Designing a minibinder for an LprI-like protein

A phenylalanine on a greasy helix stands out at this binding site, where the starting binder folds around its ring. It belongs to the target, a lysozyme inhibitor LprI-like N-terminal domain-containing protein from Flavobacteriales.

Target sequence: MKNLITLILLFLSIYIFSQSKAQQENLIDLTESKCLNKKDISTAEMRNCTIKAKESWDQELNKYYNLLKSKLPKSAFESLKESQKQWMMYRDKEFAFISKFYFELKEGTMWNIVAENQKKDIVKNRALKLKMYYENLDY

Starting binder, 67 residues in three helices: SYHREALRKFSKLKKHLKDNGYNQKFVDEVQDLISVVQGTPDLDEIADAAPKVAGVALAAILDALAQ

A model of the two together, with the target as the first chain:
């Protein structure tokens, strides 16, 4: 006889999980949101909230890079190291283009906020990709 | 994290189906969805996979009850 009780419990656990919306799981995003929601915040302060979040995402990126270094076989880590070198070159050039596009071509301080958010997302997306690789090692 | 929790829950379901003699088609369907989750950092894609995995679990329950 198949163990239906366990299967039903697994179904319920997954069903409940599936009913939750994707939420901000990371403290970095929550901290940024709380910073941005301060009463009477200026555009300069909003930009600083996002700069701080980008710095925190850079720290998160380095955390998972080092965790992968400690767990990957040497040849696999050398491949990741080369990938990371190219990503850093991409990051620096894309940051430069984002600055030229939004600071030089657009008028108004709100475009500086858009630019900073795009720069933060570049770092955040890489951090999440490295986290994905690290978490996949266990499954 | 949401990604890690999804992998944990989906992997537990796969292991149960495999270890308790459920039809291989259900194991394969859960594995395909695990593979989708493993290939993406995108939380929306992971969230889209979750109800499909729940659907496989329900199908396995209904299949077992029909015997």
């Amino acid at each position: 006889m198949k163990n239906l009780i366990t299967l039903i419990l697994l179904f319920l656990s997954i069903y409940i999980f599936s009913q939750s919306k994707a939420q901000q799981e990371n403290l970095i995003d929550l901290t940024e949101s709380k910073c941005l929601n301060k009463k009477d915040i200026s555009t300069a302060e909003m930009r600083n909230c996002t700069i701080k979040a980008k710095e925190s995402w850079d720290q998160e990126l380095n955390k998972y890079y080092n965790l992968l270094k400690s767990k990957l076989p040497k040849s696999a880590f050398e491949s990741l190291k080369e990938s990371q070198k190219q990503w850093m070159m991409y990051r620096d050039k894309e940051f430069a283009f984002i600055s030229k596009f939004y600071f030089e071509l657009k008028e108004g301080t709100m475009w500086n906020i858009v630019a900073e958010n795009q720069k933060k997302d570049i770092v955040k997306n890489r951090a999440l990709k490295l986290k994905m690789y690290y978490e996949n090692l266990d499954y | 994290s949401y990604h890690r929790e999804a992998l944990r829950k989906f992997s537990k379901l796969k292991k149960h189906l495999k270890d308790n003699g459920y039809n291989q088609k259900f194991v394969d369907e859960v594995q395909d969805l695990i593979s989708v989750v493993q290939g993406t950092p995108d939380l929306d894609e992971i969230a889209d996979a979750a109800p499909k995995v729940a659907g496989v679990a329900l199908a396995a329950i209904l299949d077992a009850l029909a015997q």

All structures and effects here are computed predictions, not measurements. Each mutant changes the binder and is compared with the parent, the best design so far.

Q: Lys12 touches target Leu10, Pro51 touches target Ser18, and Leu43 has no steady partner. What happens with Lys12 to Glu, Leu43 to Asp and Pro51 to Lys?

A: Predicted binding is far weaker. No reliable complex emerges, so contacts cannot single out a cause.

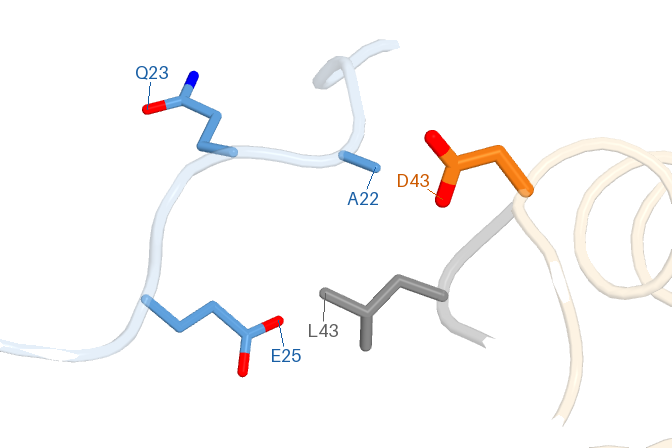
Leu43 to Asp, overlaid on the parent's pose near target Ala22, Gln23 and Glu25 (old side chain gray, new orange, target blue). Dashes in these pictures mark polar contacts in a single prediction; the discussion ignores those that don't recur across predictions.

Q: Lys12 meets target Leu10, Leu17 meets target Leu7, and Ala50 meets target Phe17 and Ser18. What about Lys12 to Thr, Leu17 to Phe and Ala50 to Gly?

A: The modelled interface deteriorates sharply, leaving the binder's placement uncertain. Phenylalanine may crowd the contact, or glycine may loosen the third helix.

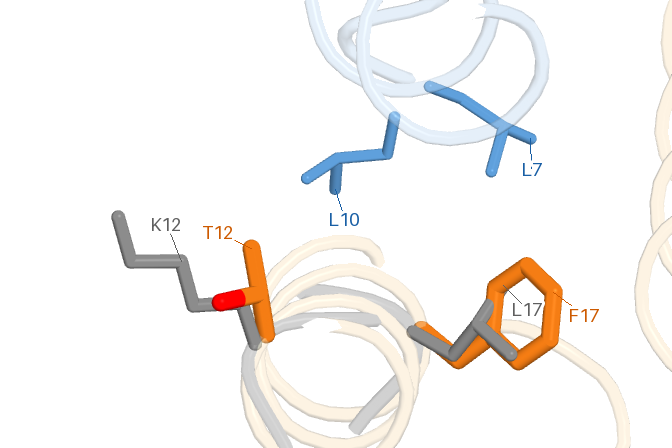
Leu17 to Phe and Lys12 to Thr, overlaid near target Leu7 and Leu10.

Q: The binder's loop residue Pro41 rests against target Leu128, Lys129 and Met132. What does Pro41 to Gly do?

A: Predicted affinity is about level, and the parent stays. Glycine only grazes the target and binder His3 loses its hydrogen bond to target Glu135, but a new salt bridge from binder Arg4 to target Asp138 may compensate.

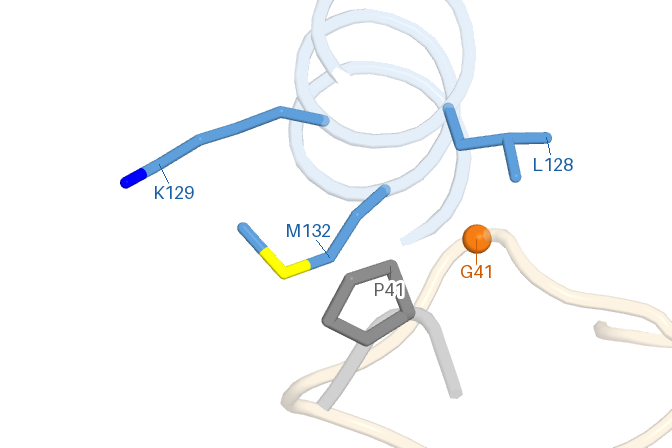
Pro41 to Gly beside target Leu128, Lys129 and Met132.

Q: What if Lys12 to Glu, Pro41 to Gly and Pro51 to Lys come together, at positions touching target Leu10, the Leu128 patch and Ser18 respectively?

A: This mutant comes out ahead in the prediction and becomes the parent. The new residues merely brush the target. The Arg4 bridge to target Asp138 appears again, and binder Tyr2 hydrogen-bonds to the backbone of target Phe17, suggesting an indirect gain from how the binder settles.

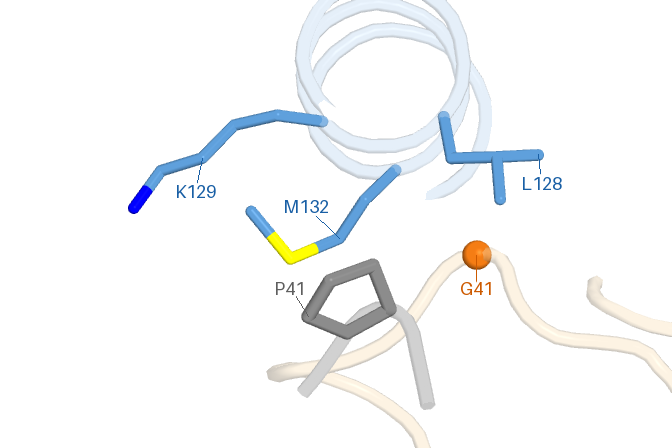
Pro41 to Gly with target Leu128, Lys129 and Met132.

Q: Leu43 now touches target Gln24 and Glu25, and Asp44 forms a salt bridge with target Lys21. How do Leu43 to Asp and Asp44 to Trp fare?

A: The modelled interface improves, and both changes are kept. Asp43 retains the Gln24 contact and pairs with the charge of target Lys131, which also hydrogen-bonds to the binder's Gly41 backbone. Trp44 finds no lasting partner. Asp43 was also in the first mutant, so its value may depend on Gly41 or Trp44.

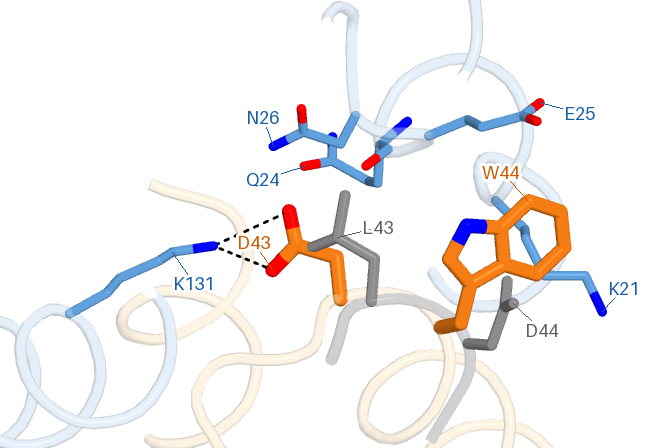
Leu43 to Asp and Asp44 to Trp near target Lys21, Gln24, Glu25 and Lys131.

Q: Gly41 bonds to target Lys131, and Lys51 skims target Ser18. What follows from Gly41 to His and Lys51 to Arg?

A: Predicted affinity decreases greatly, with no dependable binding arrangement. The loop may need a backbone shape that glycine adopts most easily, though arginine could share the blame.

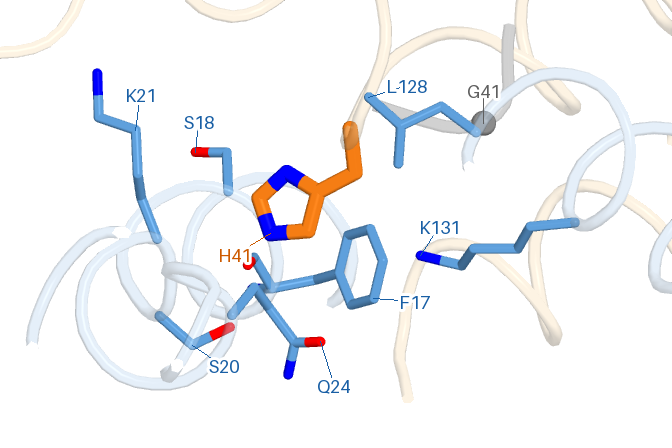
Gly41 to His, overlaid, with target Gln24, Leu128 and Lys131.

Q: Leu13 lies against target Leu10 and Ile14. What does Leu13 to Met bring?

A: The predicted effect is roughly neutral, so leucine stays. Methionine also reaches target Leu7, but either hydrophobic side chain seems to serve.

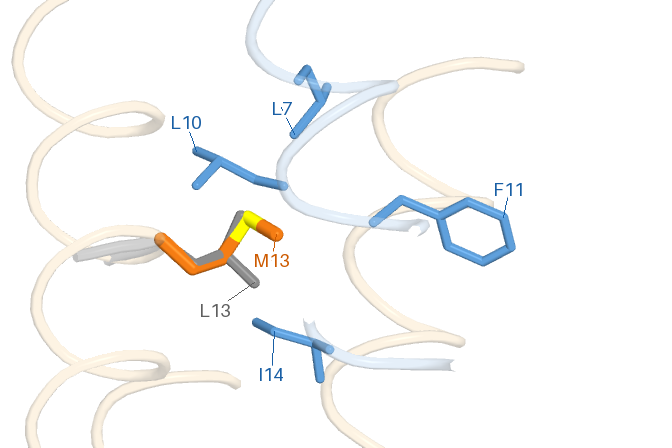
Leu13 to Met among target Leu7, Leu10, Phe11 and Ile14.

Q: His3 touches target Glu135, the Gln38 backbone hydrogen-bonds to target Asn136, and Lys51 grazes target Ser18. What about His3 to Lys, Gln38 to Leu and Lys51 to Glu?

A: The mutant comes out far behind in the prediction. Its placement is too uncertain for contacts to explain why.

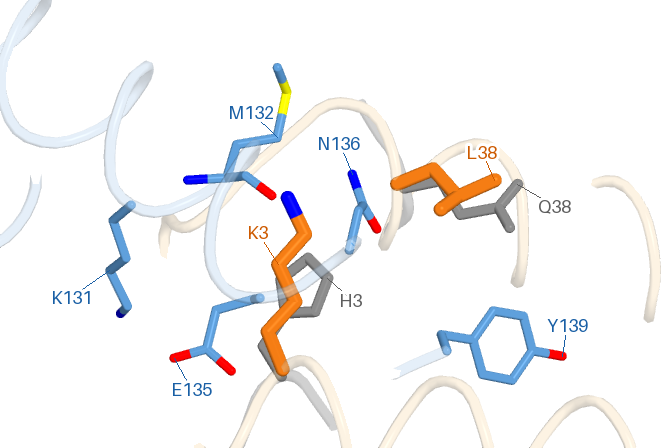
His3 to Lys and Gln38 to Leu, overlaid near target Glu135, Asn136 and Tyr139.

Q: Binder Leu7 sits against target Tyr139, and Lys51 brushes target Ser18. How do Leu7 to Phe and Lys51 to Trp fare?

A: Predicted binding is much weaker, and no trustworthy complex forms. Either aromatic side chain may be too bulky for its place.

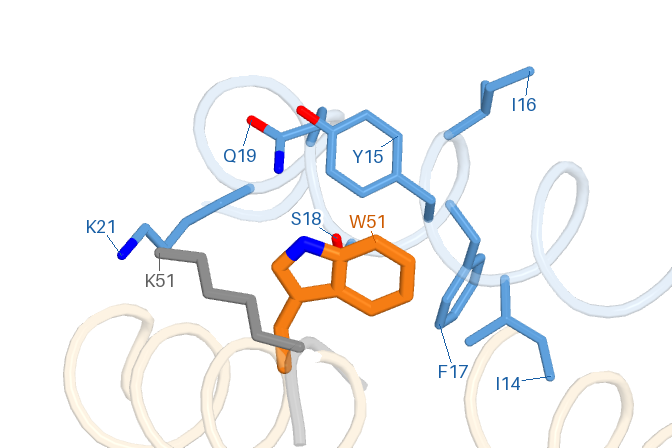
Lys51 to Trp, overlaid near target Tyr15, Phe17, Ser18 and Gln19.

Q: Arg4 forms salt bridges with target Glu135 and Asp138. What does Arg4 to Asp do?

A: The predicted effect is negative. Aspartate hydrogen-bonds to target Tyr139 but gives up the bridges and sits near the like charge of Glu135. Attraction has probably turned into repulsion.

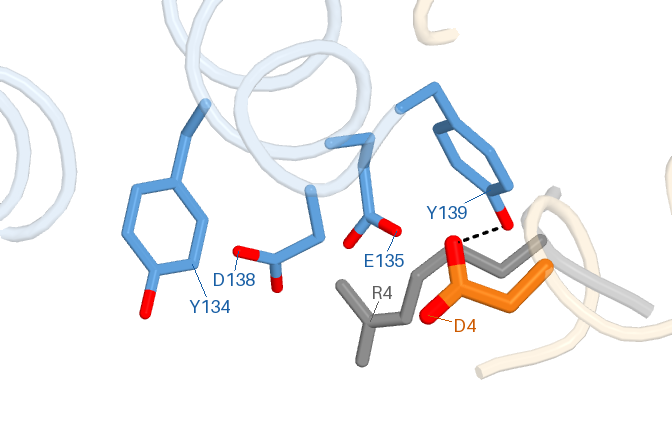
Arg4 to Asp beside target Tyr134, Glu135, Asp138 and Tyr139.

Q: Phe10 lightly touches target Ile14, and Ala50 meets target Phe17 and Ser18. What happens with Phe10 to Ala and Ala50 to Val?

A: The modelled interface deteriorates. Ala10 has no stable contact, Val50 keeps the same partners, and binder Tyr2 loses its bond to target Phe17. Removing a ring or adding a branch may disturb how the helices sit.

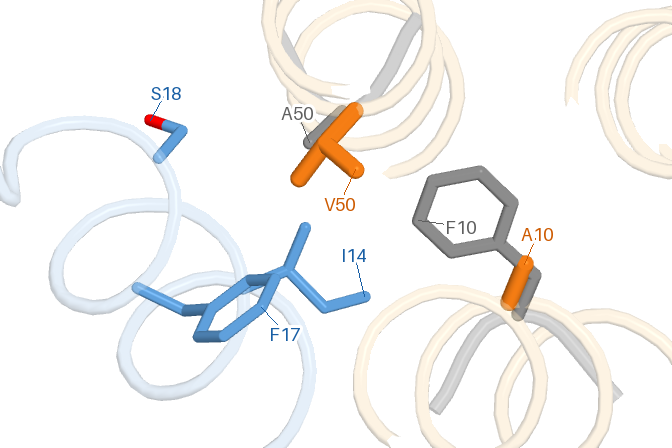
Ala50 to Val and Phe10 to Ala near target Ile14, Phe17 and Ser18.

Q: Arg4 bridges to target Glu135 and Asp138, while Leu17 and, faintly, Ala60 touch target Leu7. What about Arg4 to His, Leu17 to Lys and Ala60 to Leu?

A: Predicted affinity decreases steeply, and the binder finds no definite position. Lost salt bridges and a charge in a hydrophobic patch are plausible causes, though neither is isolated.

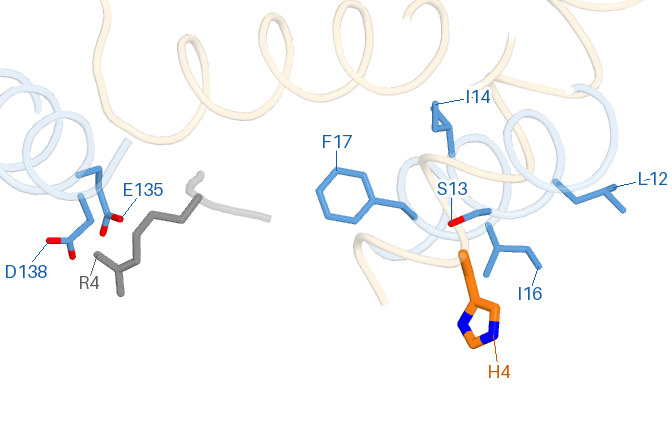
Arg4 to His, overlaid, with target Phe17, Glu135 and Asp138.

Q: Gln38 bonds through its backbone to target Asn136. What does Gln38 to Leu do alone?

A: Predicted binding is stronger, making this the parent. The backbone bond persists, and leucine leans on the ring of target Tyr139, apparently outweighing a lost hydrogen bond from binder Ser11 to that tyrosine. The earlier Leu38 mutant therefore probably suffered from Lys3, Glu51 or the combination.

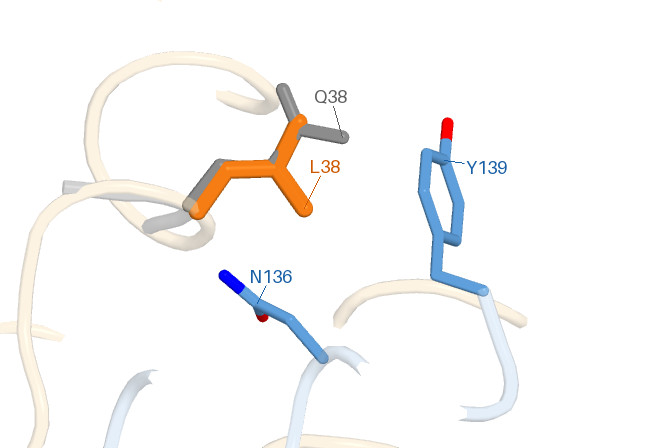
Gln38 to Leu beside target Asn136 and Tyr139.

Q: His16 hydrogen-bonds to the backbone of target Asn3 and touches target Thr6, Leu7 and Leu10, while Gly39 skims target Met132. What follows from His16 to Ile and Gly39 to Val?

A: The pair comes out behind in the prediction. Isoleucine keeps only Thr6 and Leu10, and valine still just grazes Met132. The likelier cost is losing histidine's ring, which can both pack and hydrogen-bond.

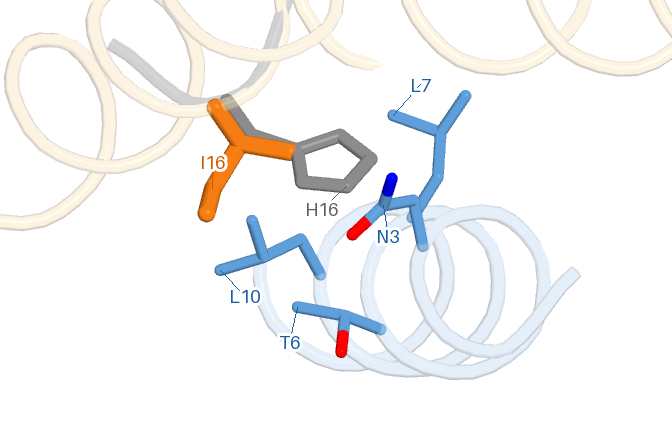
His16 to Ile near target Asn3, Thr6, Leu7 and Leu10.

Q: Asp63 brushes target Lys2, and Leu65 rests on target Leu4. How do Asp63 to Glu and Leu65 to Ser fare?

A: The predicted effect is strongly negative, with no reliable complex. Glutamate preserves the charge, so suspicion falls on small, polar serine replacing a hydrophobic contact.

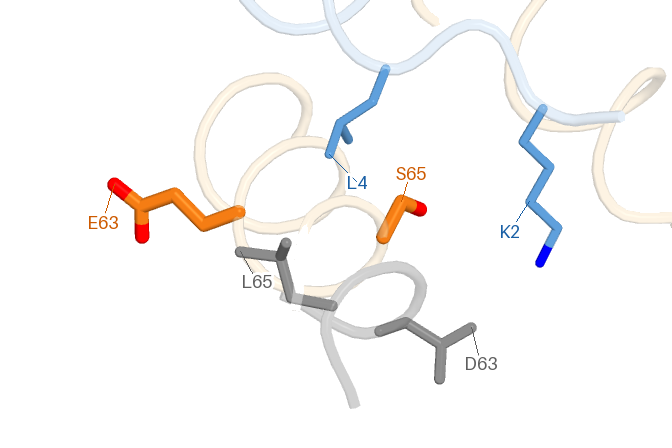
Leu65 to Ser and Asp63 to Glu, overlaid near target Lys2 and Leu4.

Q: Leu38 touches target Tyr139 and bonds through its backbone to target Asn136. What does Leu38 to Gly do?

A: The modelled interface deteriorates greatly. The backbone bond survives, but the tyrosine contact vanishes. Glutamine also lacked that contact, so glycine may additionally destabilize the second helix.

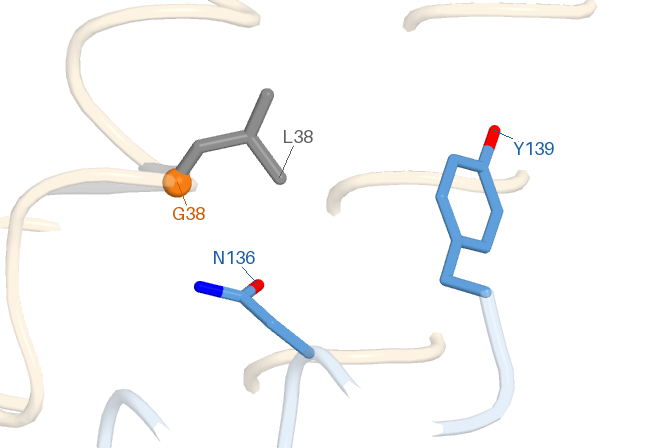
Leu38 to Gly beside target Asn136 and Tyr139.

The best design carries Lys12 to Glu, Gln38 to Leu, Pro41 to Gly, Leu43 to Asp, Asp44 to Trp and Pro51 to Lys. Its interface is confidently modelled, and its predicted binding is far stronger than the starting binder's.

Final sequence: SYHREALRKFSELKKHLKDNGYNQKFVDEVQDLISVVLGTGDDWEIADAAKKVAGVALAAILDALAQ

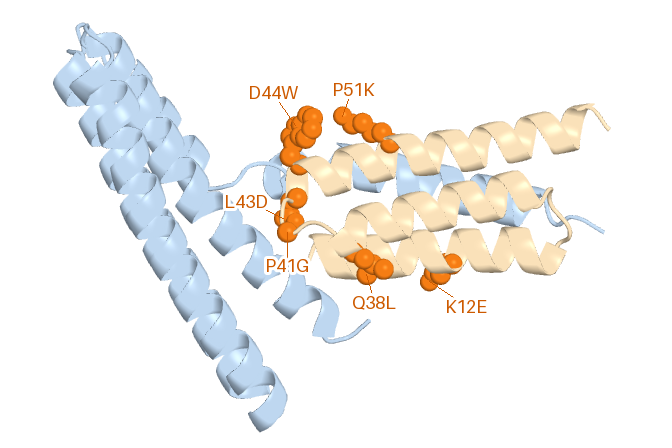
The final complex, target pale blue and binder pale orange, with changed side chains as orange spheres.

The predictions favor hydrophobic cover along the target helix from Leu4 to Phe17, supplied by binder Leu13 (or methionine), Leu17, Ala50, Ile61 and Leu65, with His16 adding a hydrogen bond. Near the target's other end, they favor binder Arg4 facing target Glu135 and Asp138, and binder Leu38 against target Tyr139. Binder Gly41 and Asp43, favored only in combinations, hold target Lys131.

They argue against a negative charge at binder position 4 and glycine at 38. Less certainly, since these changes came in groups, they disfavor polar replacements for Leu17 or Leu65, removing the rings of Phe10 or His16, and bulky aromatics at binder positions 7, 41 or 51.